# Reading a nanobody interface on an NTF2 family protein

The surface this nanobody covers is a patch of leucine, methionine, isoleucine and phenylalanine side chains, bordered by charged loops. It belongs to the target, a nuclear transport factor 2 (NTF2) family protein from Oscillatoriales, whose sequence here may be a single domain. All structures and binding changes below come from computation, and none was measured in the lab.

Target: MQFQQLLTKLSSSLLLGLTVFSGVVFSQNLTLAQSSYRTPKKLTEILEKIDKAASRQDLKDVMNFYSNDFTNSDGLNRESLEVALKNFWQLYKSVKYRTKVQSWETDGDTIVVETITYITAIQEMKDRNLTLKSTITSKQRYENEKIVEQEILTERSQVTSGKTPPTISVNLPAEVEIGEKYNFDVVVEEPLGEEMMLGTALTEPINENSYTFEPAKFKLEILSSGGIFKIGEVTENLDSQWLSAILMRKGGITISTYRLRVISEETGKK

Starting nanobody: QVQLQESGGGLVQAGGSLRLSCAASGNPELLFLMGWYRQAPGKEREFVAAITDSGRTDYADSVKGRFTISRDNAKNTVYLQMNSLKPEDTAVYYCASLFGWYWGQGTQVTVSS

Predicted complex (target, then binder):
């Protein structure tokens, strides 16, 4: 079921340099500008090594940067992260990772880093190529030059195929509270005119089982408008969801996936 | 999860007609949009016609008024009636679903002058 597995591929674009902060633990132990100077160079070197190893799909080298105690905001540990990466890299023949530091701070011997990671990948199929572009922001905690915790903050991924895949603009908030309504608007920039365009949208909860690569269920429909326009509401006690849109026309396909974080008083996150 | 089998190709004189058939099987959600593409030697595969399970159609400008796409949902079969054939219609014709996400093996149509 090759077509229906495309969303599984998008949902599995989660990768390294993707990073964690689980903290209500404030940086109150940071005294502490002094360590900042030395730490950025070493941190940059670690991130470059991770990006290089990941871009080679070298699972052993990548996993050496992760603590045995690693956890992330999606419920992965070191072992399940390794499985998720292995499965993702089986889907894509060519992958490139580029991570940049957005901010950082020290807490004794630990470093908390906010990063942005750009991922590009190509899947070669019998009669087409799929191009993945993903942008992920996250926070991570480093102890002894290993990643011990990861929190994914934003995630957007897009897969395209064909000569003229639909060009889209998406409106979705990064976060919502439980019970808060939100808009998921996917606007096709090309005029629809008389052209037949297929589309659908779907929502998937994110948890430890989300990385098992089961095909998503969806039904394509003919678009009667210039896009997909949905109003959603989260009623379950979840940390995050993936929202996806699929758009097809004779010139190609665009599949887009976005992370929506769910805020509740129990998490204390805002 | 989709199987597509074309038939009805062959050799025909310019001005003649042919009817292509495509027998389809598999997941109905992947078959709701069916169509035809064609590829001439040395050229890229190009769209010819498409039809939904509700009967909405679309045609390439080069075939409008000469070709008619139809389908029999009970038999999961899509047809292309090709009239007033021209030598430039010579190509391998492919049955497709979902704008060519799934293809058949193709059937040769040759239009002689």
């Amino acid at each position: 079921m090759q077509f229906q597995q495309l969303l599984t591929k998008l949902s599995s674009s989660l990768l390294l340099g993707l990073t964690v902060f689980s903290g209500v633990v404030f940086s109150q132990n940071l005294t502490l500008a002094q360590s900042s100077y030395r730490t950025p160079k070493k941190l940059t070197e670690i991130l470059e090594k991770i990006d290089k190893a990941a871009s080679r799909q070298d699972l052993k080298d990548v996993m050496n940067f992760y603590s045995n105690d690693f956890t992330n905001s999606d419920g992965l540990n070191r072992e399940s992260l390794e499985v998720a990466l292995k499965n993702f890299w089986q889907l894509y023949k060519s992958v490139k990772y580029r991570t940049k530091v957005q901010s950082w701070e020290t807490d004794g011997d630990t470093i908390v880093v906010e990063t942005i990671t750009y991922i590009t990948a190509i899947q070669e199929m019998k009669d087409r190529n799929l191009t993945l572009k993903s942008t992920i922001t996250s926070k991570q905690r480093y102890e002894n030059e290993k990643i011990v915790e990861q929190e994914i903050l934003t995630e957007r991924s897009q897969v395209t195929s064909g000569k003229t895949p639909p060009t889209i603009s998406v409106n979705l908030p990064a976060e919502v509270e439980i019970g808060e309504k939100y808009n998921f608007d996917v606007v096709v920039e090309e005029p629809l005119g008389e052209e037949m365009m297929l589309g659908t949208a779907l929502t998937e909860p994110i948890n430890e089982n989300s990385y098992t690569f089961e095909p998503a269920k969806f039904k394509l429909e003919i678009l009667s408008s210039g896009g997909i326009f949905k109003i959603g509401e989260v009623t379950e006690n979840l940390d995050s969801q993936w929202l996806s849109a699929i758009l097809m026309r004779k010139g190609g396909i665009t599949i887009s996936t976005y992370r929506l974080r769910v805020i509740s008083e129990e998490t204390g996150k805002k | 999860q989709v199987q597509l089998q074309e038939s009805g190709g062959g050799l025909v004189q310019a001005g003649g007609s042919l009817r292509l058939s495509c027998a389809a099987s598999g997941n109905p959600e992947l078959l709701f949009l069916m169509g035809w593409y064609r590829q001439a030697p040395g050229k890229e595969r190009e769209f010819v016609a498409a039809i939904t399970d509700s009967g909405r159609t679309d045609y390439a400008d080069s075939v409008k008024g000469r070709f008619t796409i139809s389908r029999d949902n009970a038999k999961n079969t899509v047809y292309l009636q090709m009239n007033s054939l021209k030598p430039e219609d010579t190509a391998v014709y492919y049955c497709a679903s979902l704008f060519g996400w799934y293809w058949g093996q193709g059937t040769q149509v040759t239009v002689s002058s």

Residues are numbered sequentially along each chain, without an antibody numbering scheme. Edits are always in the binder, and each mutant is made from and compared with the reference, the best design so far.

## Mutant 1

In the binder's CDR1 loop, F32 rests on target L198 and L220, and L33 on M196 and L198. W101, in CDR3, lies against target F3, L6, R128, M248 and I253. Does the F32Y/L33I/W101E variant weaken or strengthen the association?

Prediction: It weakens it greatly. No reliable pose emerges. A carboxylate probably suits the oily surroundings of position 101 poorly, though the CDR1 edits may contribute.

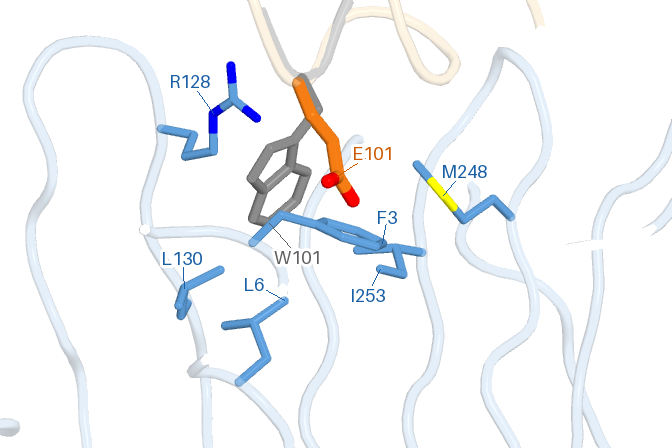
W101E overlaid on the reference pose near target F3, R128 and M248, with the old side chain gray, the new one orange and target residues blue. In every panel, a dashed line is a polar contact in that particular model; only those that persist from model to model count as bonds in the text.

## Mutant 2

Binder E29 in CDR1 grazes target F218, while F99 in CDR3 nestles among target M196, L198, M248, R249 and K250. W101 is as before. How does E29V/F99L/W101G bind compared with the reference?

Prediction: It binds far more weakly. The model cannot place it with confidence, plausibly because shrinking both CDR3 aromatics removes much nonpolar surface.

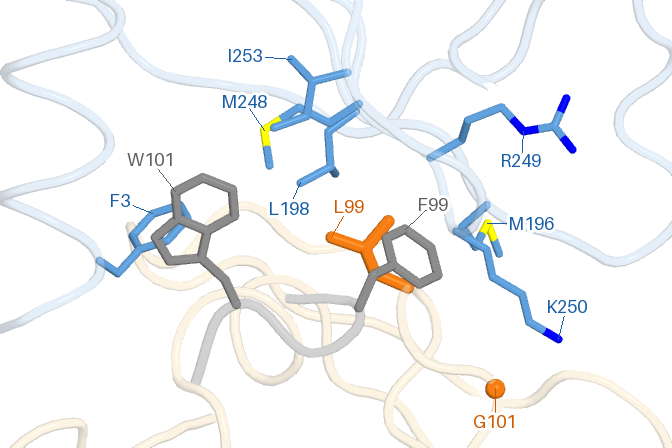
F99L and W101G beside target F3, M196, L198 and M248.

## Mutant 3

Binder D58 in CDR2 forms a salt bridge with target K250, and F32 and W101 cover the nonpolar patch. What consequence does F32L/D58W/W101K have for binding?

Prediction: Binding becomes much weaker, with no trustworthy pose. Tryptophan cannot keep the salt bridge, and lysine brings positive charge near target R128, so either could be responsible.

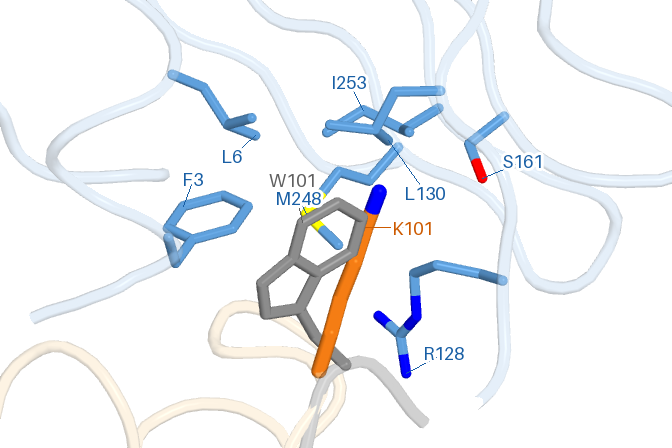
W101K overlaid on the reference pose near target F3, R128 and M248.

## Mutant 4

Binder L98 in CDR3 touches target F3, L220 and M248. E29 skims target F218, and W101 adds a backbone hydrogen bond with target R128 to its packing. Is E29F/L98N/W101L predicted to be the better binder?

Prediction: Yes, and it becomes the reference with all three edits. F29 now leans on target K219, N98 on L198, and L101 on F3 and Q4. Binder Y102 shifts from target F3 to Q4, and W103 settles against D127. Smaller side chains may let CDR3 seat differently, but no edit can take sole credit.

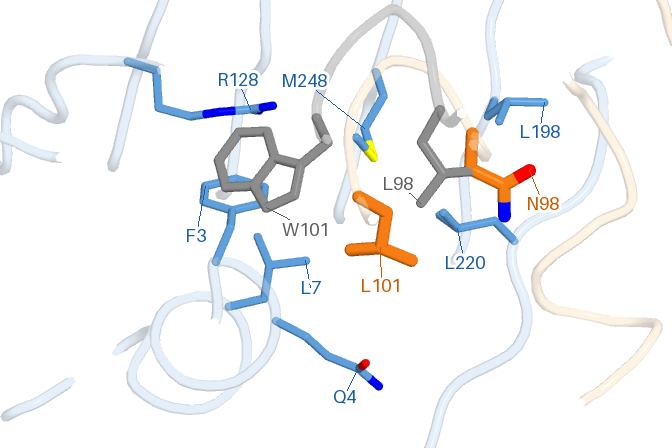
W101L and L98N among target F3, Q4, L198 and M248.

## Mutant 5

Binder F32 now meets target L198 and I222, L33 meets M196 and L198, and D58 pairs with K250. Is F32N/L33V/D58E harmful or helpful?

Prediction: Helpful, apparently, so these edits join the reference. N32 touches target I222, and V33 touches L198 and I222. E58 keeps the salt bridge, lies along target E195, M196 and K250, and hydrogen-bonds to the M196 backbone. Binder R56 gains a bond to the E195 backbone, while L101 leaves target F3. Glutamate's extra reach may outweigh its closeness to the like-charged E195.

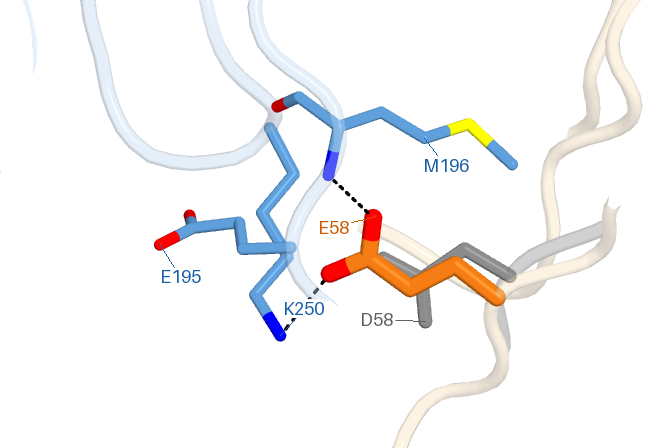
D58E beside target E195, M196 and K250.

## Mutant 6

Binder T57 in CDR2 brushes target M196, N98 sits on L198, and L101 on Q4. What would you expect T57Y/N98T/L101H to do to binding, if anything?

Prediction: Probably weaken it sharply. No dependable pose remains to explain why, although polar histidine may be a poor substitute for leucine.

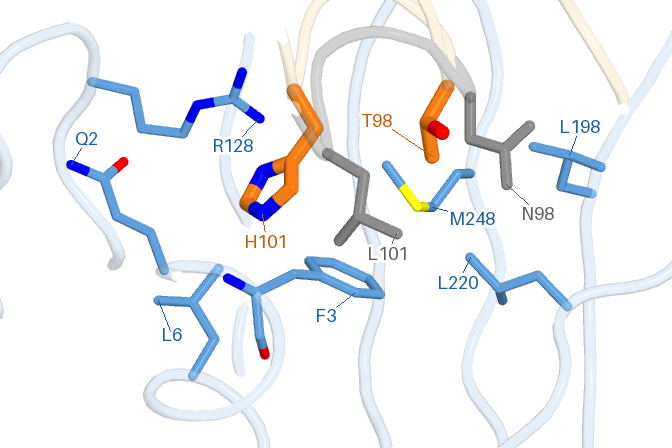
L101H and N98T near target F3, R128 and L198.

## Mutant 7

Binder E58 holds target K250, N98 touches L198, and F99 fills the space by M196, L198 and M248. Does E58N/N98F/F99D weaken or strengthen the association?

Prediction: It weakens it severely, leaving the pose uncertain. Likely costs are the missing charge at 58 and an acid in place of a well-packed ring at 99.

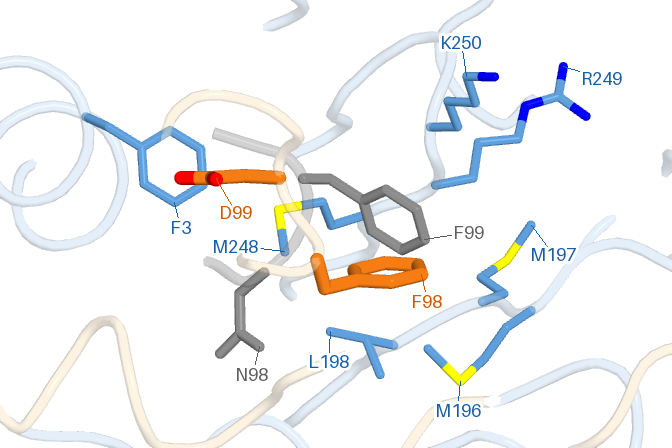
F99D and N98F near target M196, L198, M248 and K250.

## Mutant 8

Binder F29, N98 and L101 rest on target K219, L198 and Q4 respectively. How does F29E/N98G/L101W bind compared with the reference?

Prediction: It binds more weakly. W101 recovers its original contacts, but E29 only grazes target Q4, G98 hardly reaches L198 and M248, and binder Y102 loses its packing on Q4. The restored tryptophan seemingly cannot offset these losses.

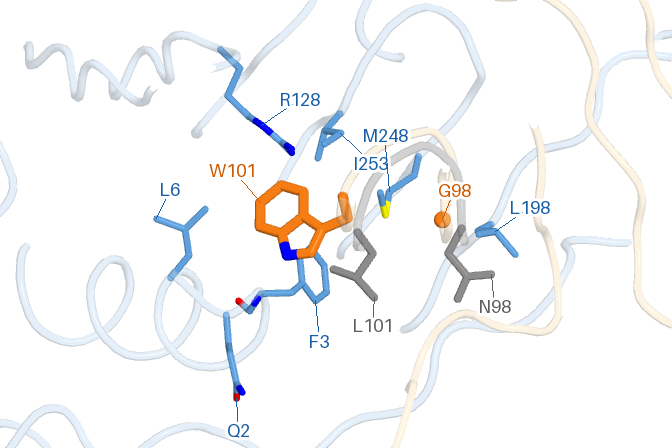
L101W and N98G near target F3, R128, L198 and M248.

## Mutant 9

Binder R56 in CDR2 hydrogen-bonds to the backbone of target E194 and E195 and lies on M196. E58 bridges to target K250, and N98 meets L198. What consequence does R56V/E58M/N98L have?

Prediction: Binding becomes much weaker. V56 scarcely reaches target M196, and M58 keeps the packing without the salt bridge or hydrogen bond. L98 adds contact with target L220, yet nonpolar contact appears unable to replace CDR2's polar bonds.

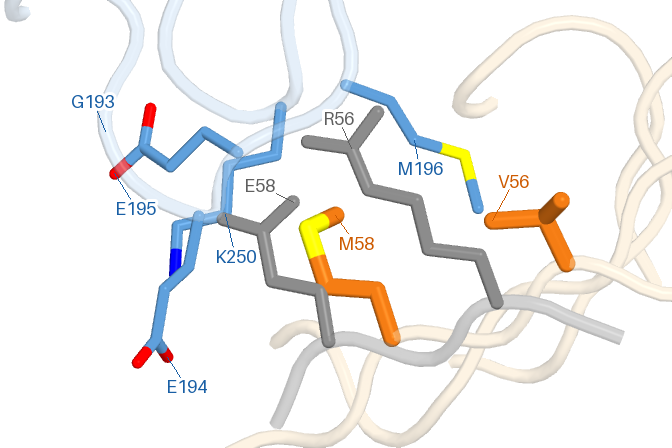
E58M and R56V beside target E194, E195, M196 and K250.

## Mutant 10

Binder N32 touches target I222, T52 in CDR2 touches M196 and I222, and L101 touches Q4. Is N32Y/T52S/L101W predicted to be the better binder?

Prediction: No, it is predicted worse. Y32 moves to target L220, W101 lies on L7 and M248, and S52 nearly loses both partners. Threonine's methyl group may matter, or the added rings may shift the fit.

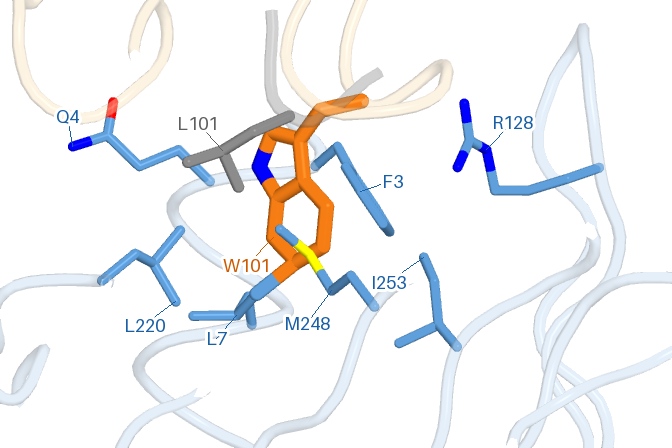
L101W near target F3, L7 and M248.

## Mutant 11

Binder N32 sits on target I222, I51 in CDR2 skims M196, and R56 bonds to the E194 and E195 backbone. Is N32W/I51F/R56K harmful or helpful?

Prediction: Harmful, apparently. W32 keeps target I222 and bonds to the L220 backbone, F51 stays marginal, and K56 loses the E195 bond. Binder R45 gains target D127, but V33 leaves I222 and E44 loses its salt bridge to K163. Lysine probably cannot span the backbone as arginine's broad tip does.

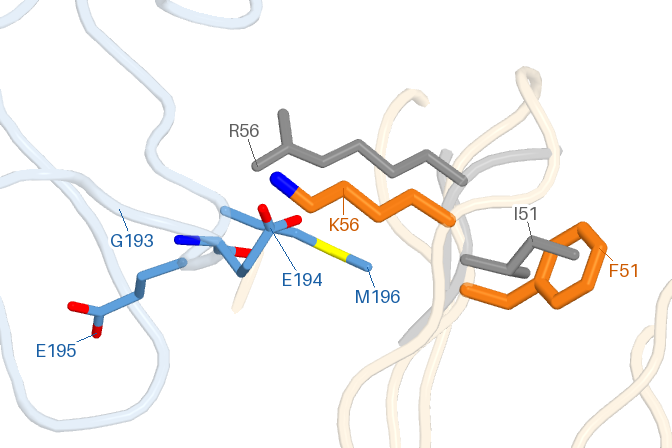
R56K and I51F beside target E194, E195 and M196.

## Mutant 12

Binder F29 leans on target K219, N32 on I222, and L101 on Q4. What would you expect F29E/N32Y/L101W to do to binding?

Prediction: Probably weaken it. E29 makes only glancing contact with target K219, Y32 meets E221 and I222, and W101 lands on F218, I246 and M248. This tryptophan settles differently in mutants 8, 10 and 12, suggesting it lacks one preferred seat.

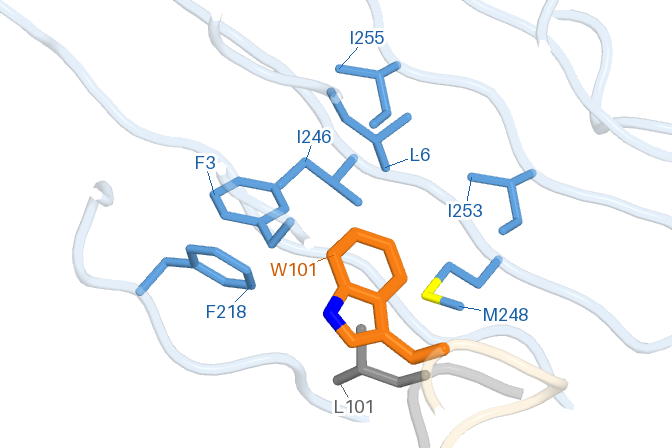
L101W near target F218, I246 and M248.

## Mutant 13

Binder F99 reaches from target M196 and L198 across to M248, R249 and K250. F29 touches target K219, and L101 touches Q4. Does F29W/F99L/L101F weaken or strengthen the association?

Prediction: It weakens it greatly. W29 moves to target K217, and F101 meets F3 and I253 with a backbone bond to R128. L99 retains only target M196 and L198, and binder E58 and Y102 also lose packing. Leucine seems too small for the space at 99.

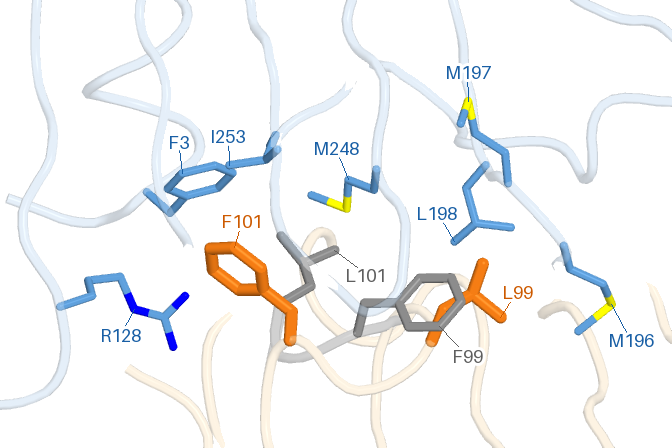
F99L and L101F among target F3, M196, L198 and M248.

## Mutant 14

Binder Y102 in CDR3 lies against target Q4 and hydrogen-bonds to it. F29 touches target K219, and N98 touches L198. How does F29L/N98W/Y102N bind compared with the reference?

Prediction: It binds more weakly. L29 keeps target K219 and W98 spreads over L198, L220 and M248, but N102 makes no lasting contact and binder E58 loses packing on K250. Losing the ring at 102 or adding bulk at 98 may be the cause.

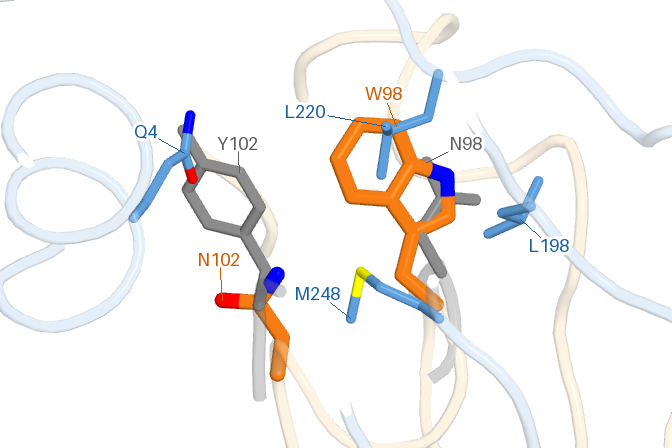
N98W and Y102N near target Q4, L198, L220 and M248.

## Mutant 15

Binder I51 brushes target M196, while L101 and Y102 both meet Q4. What consequence does I51R/L101M/Y102W have?

Prediction: Essentially none, so the reference stays. R51 remains peripheral, M101 reaches target F3, F218 and L220, and W102 hydrogen-bonds to Q2. Flexible methionine and another aromatic appear to be reasonable substitutes.

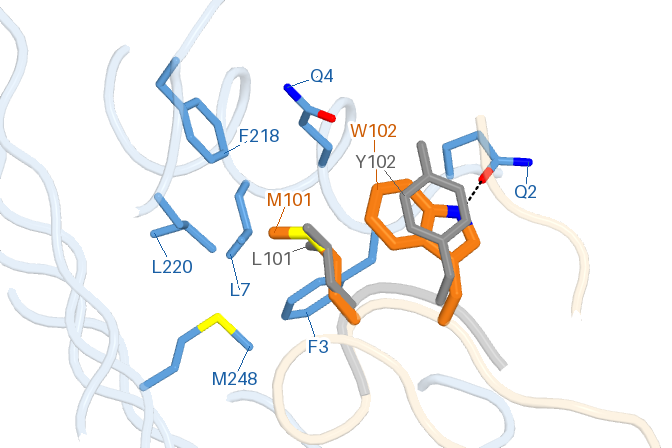
L101M and Y102W near target Q2, F3, F218 and L220.

## Mutant 16

In CDR2, binder A50 and T57 graze target M196, and R56 grips the E194 and E195 backbone. Is A50F/R56D/T57S predicted to be the better binder?

Prediction: No, it is predicted far worse. F50 rests on target M196, but D56 and S57 have no stable partner. Binder V33 leaves target I222, and Y37 loses its bond to the K250 backbone. Aspartate cannot donate arginine's hydrogen bonds and is probably repelled by this acidic loop.

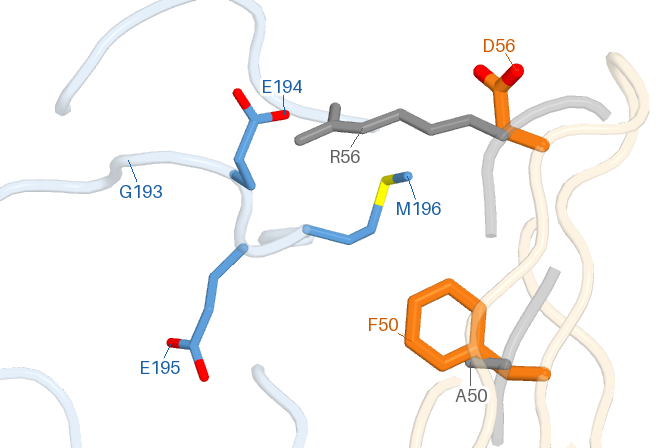
R56D and A50F beside target E194, E195 and M196.

## Mutant 17

Binder F29 touches target K219, T52 touches M196 and I222, and Y102 bonds to Q4. Is F29L/T52I/Y102F harmful or helpful?

Prediction: Neither, apparently, and the edits are not kept. I52 holds both partners, L29 and F102 make only light contact, and binder L101 regains target F3. A branched side chain seems sufficient at 52, and the hydroxyl at 102 looks dispensable.

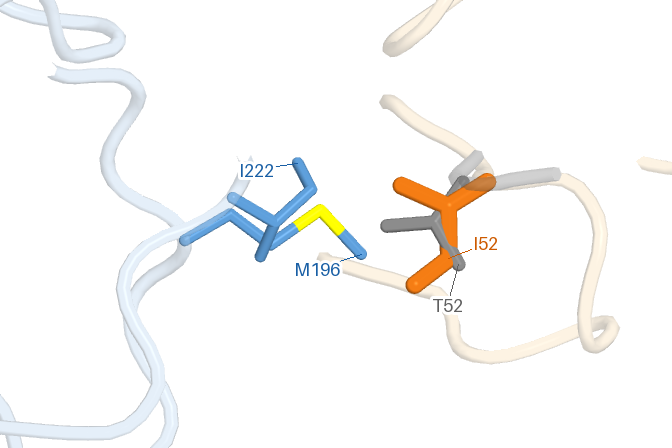
T52I beside target M196 and I222.

## The resulting design

The best design is mutant 5, carrying E29F, F32N, L33V, D58E, L98N and W101L. It is predicted to bind far better than the starting nanobody, with a confidently modelled interface.

Final nanobody: QVQLQESGGGLVQAGGSLRLSCAASGNPFLLNVMGWYRQAPGKEREFVAAITDSGRTEYADSVKGRFTISRDNAKNTVYLQMNSLKPEDTAVYYCASNFGLYWGQGTQVTVSS

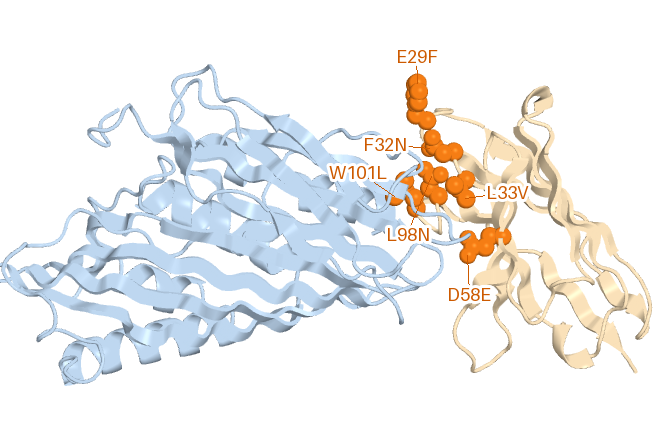
The final complex, with the target pale blue, the binder pale orange and side chains that differ from the start as orange spheres.

## What this target wants from a binder

Because edits came in groups, these preferences are inferences. The predictions favor phenylalanine at binder position 99, set among target M196, L198 and M248. Beside it they favor arginine at 56 for the backbone of target E194 and E195, and glutamate at 58 for K250. Every mutant that replaces F99, R56 or E58 is predicted to bind more weakly.

Around this core, the models prefer modest side chains: asparagine at binder positions 32 and 98, valine at 33, threonine or isoleucine at 52, and leucine or methionine at 101. An aromatic suits 102, while phenylalanine or perhaps leucine serves at 29.

The predictions argue against charge at 101, an acid at 56 or 99, and large rings at 32, 98 or 101. Covering more of the oily patch does not by itself improve predicted binding, especially when it comes with the loss of CDR2's polar bonds.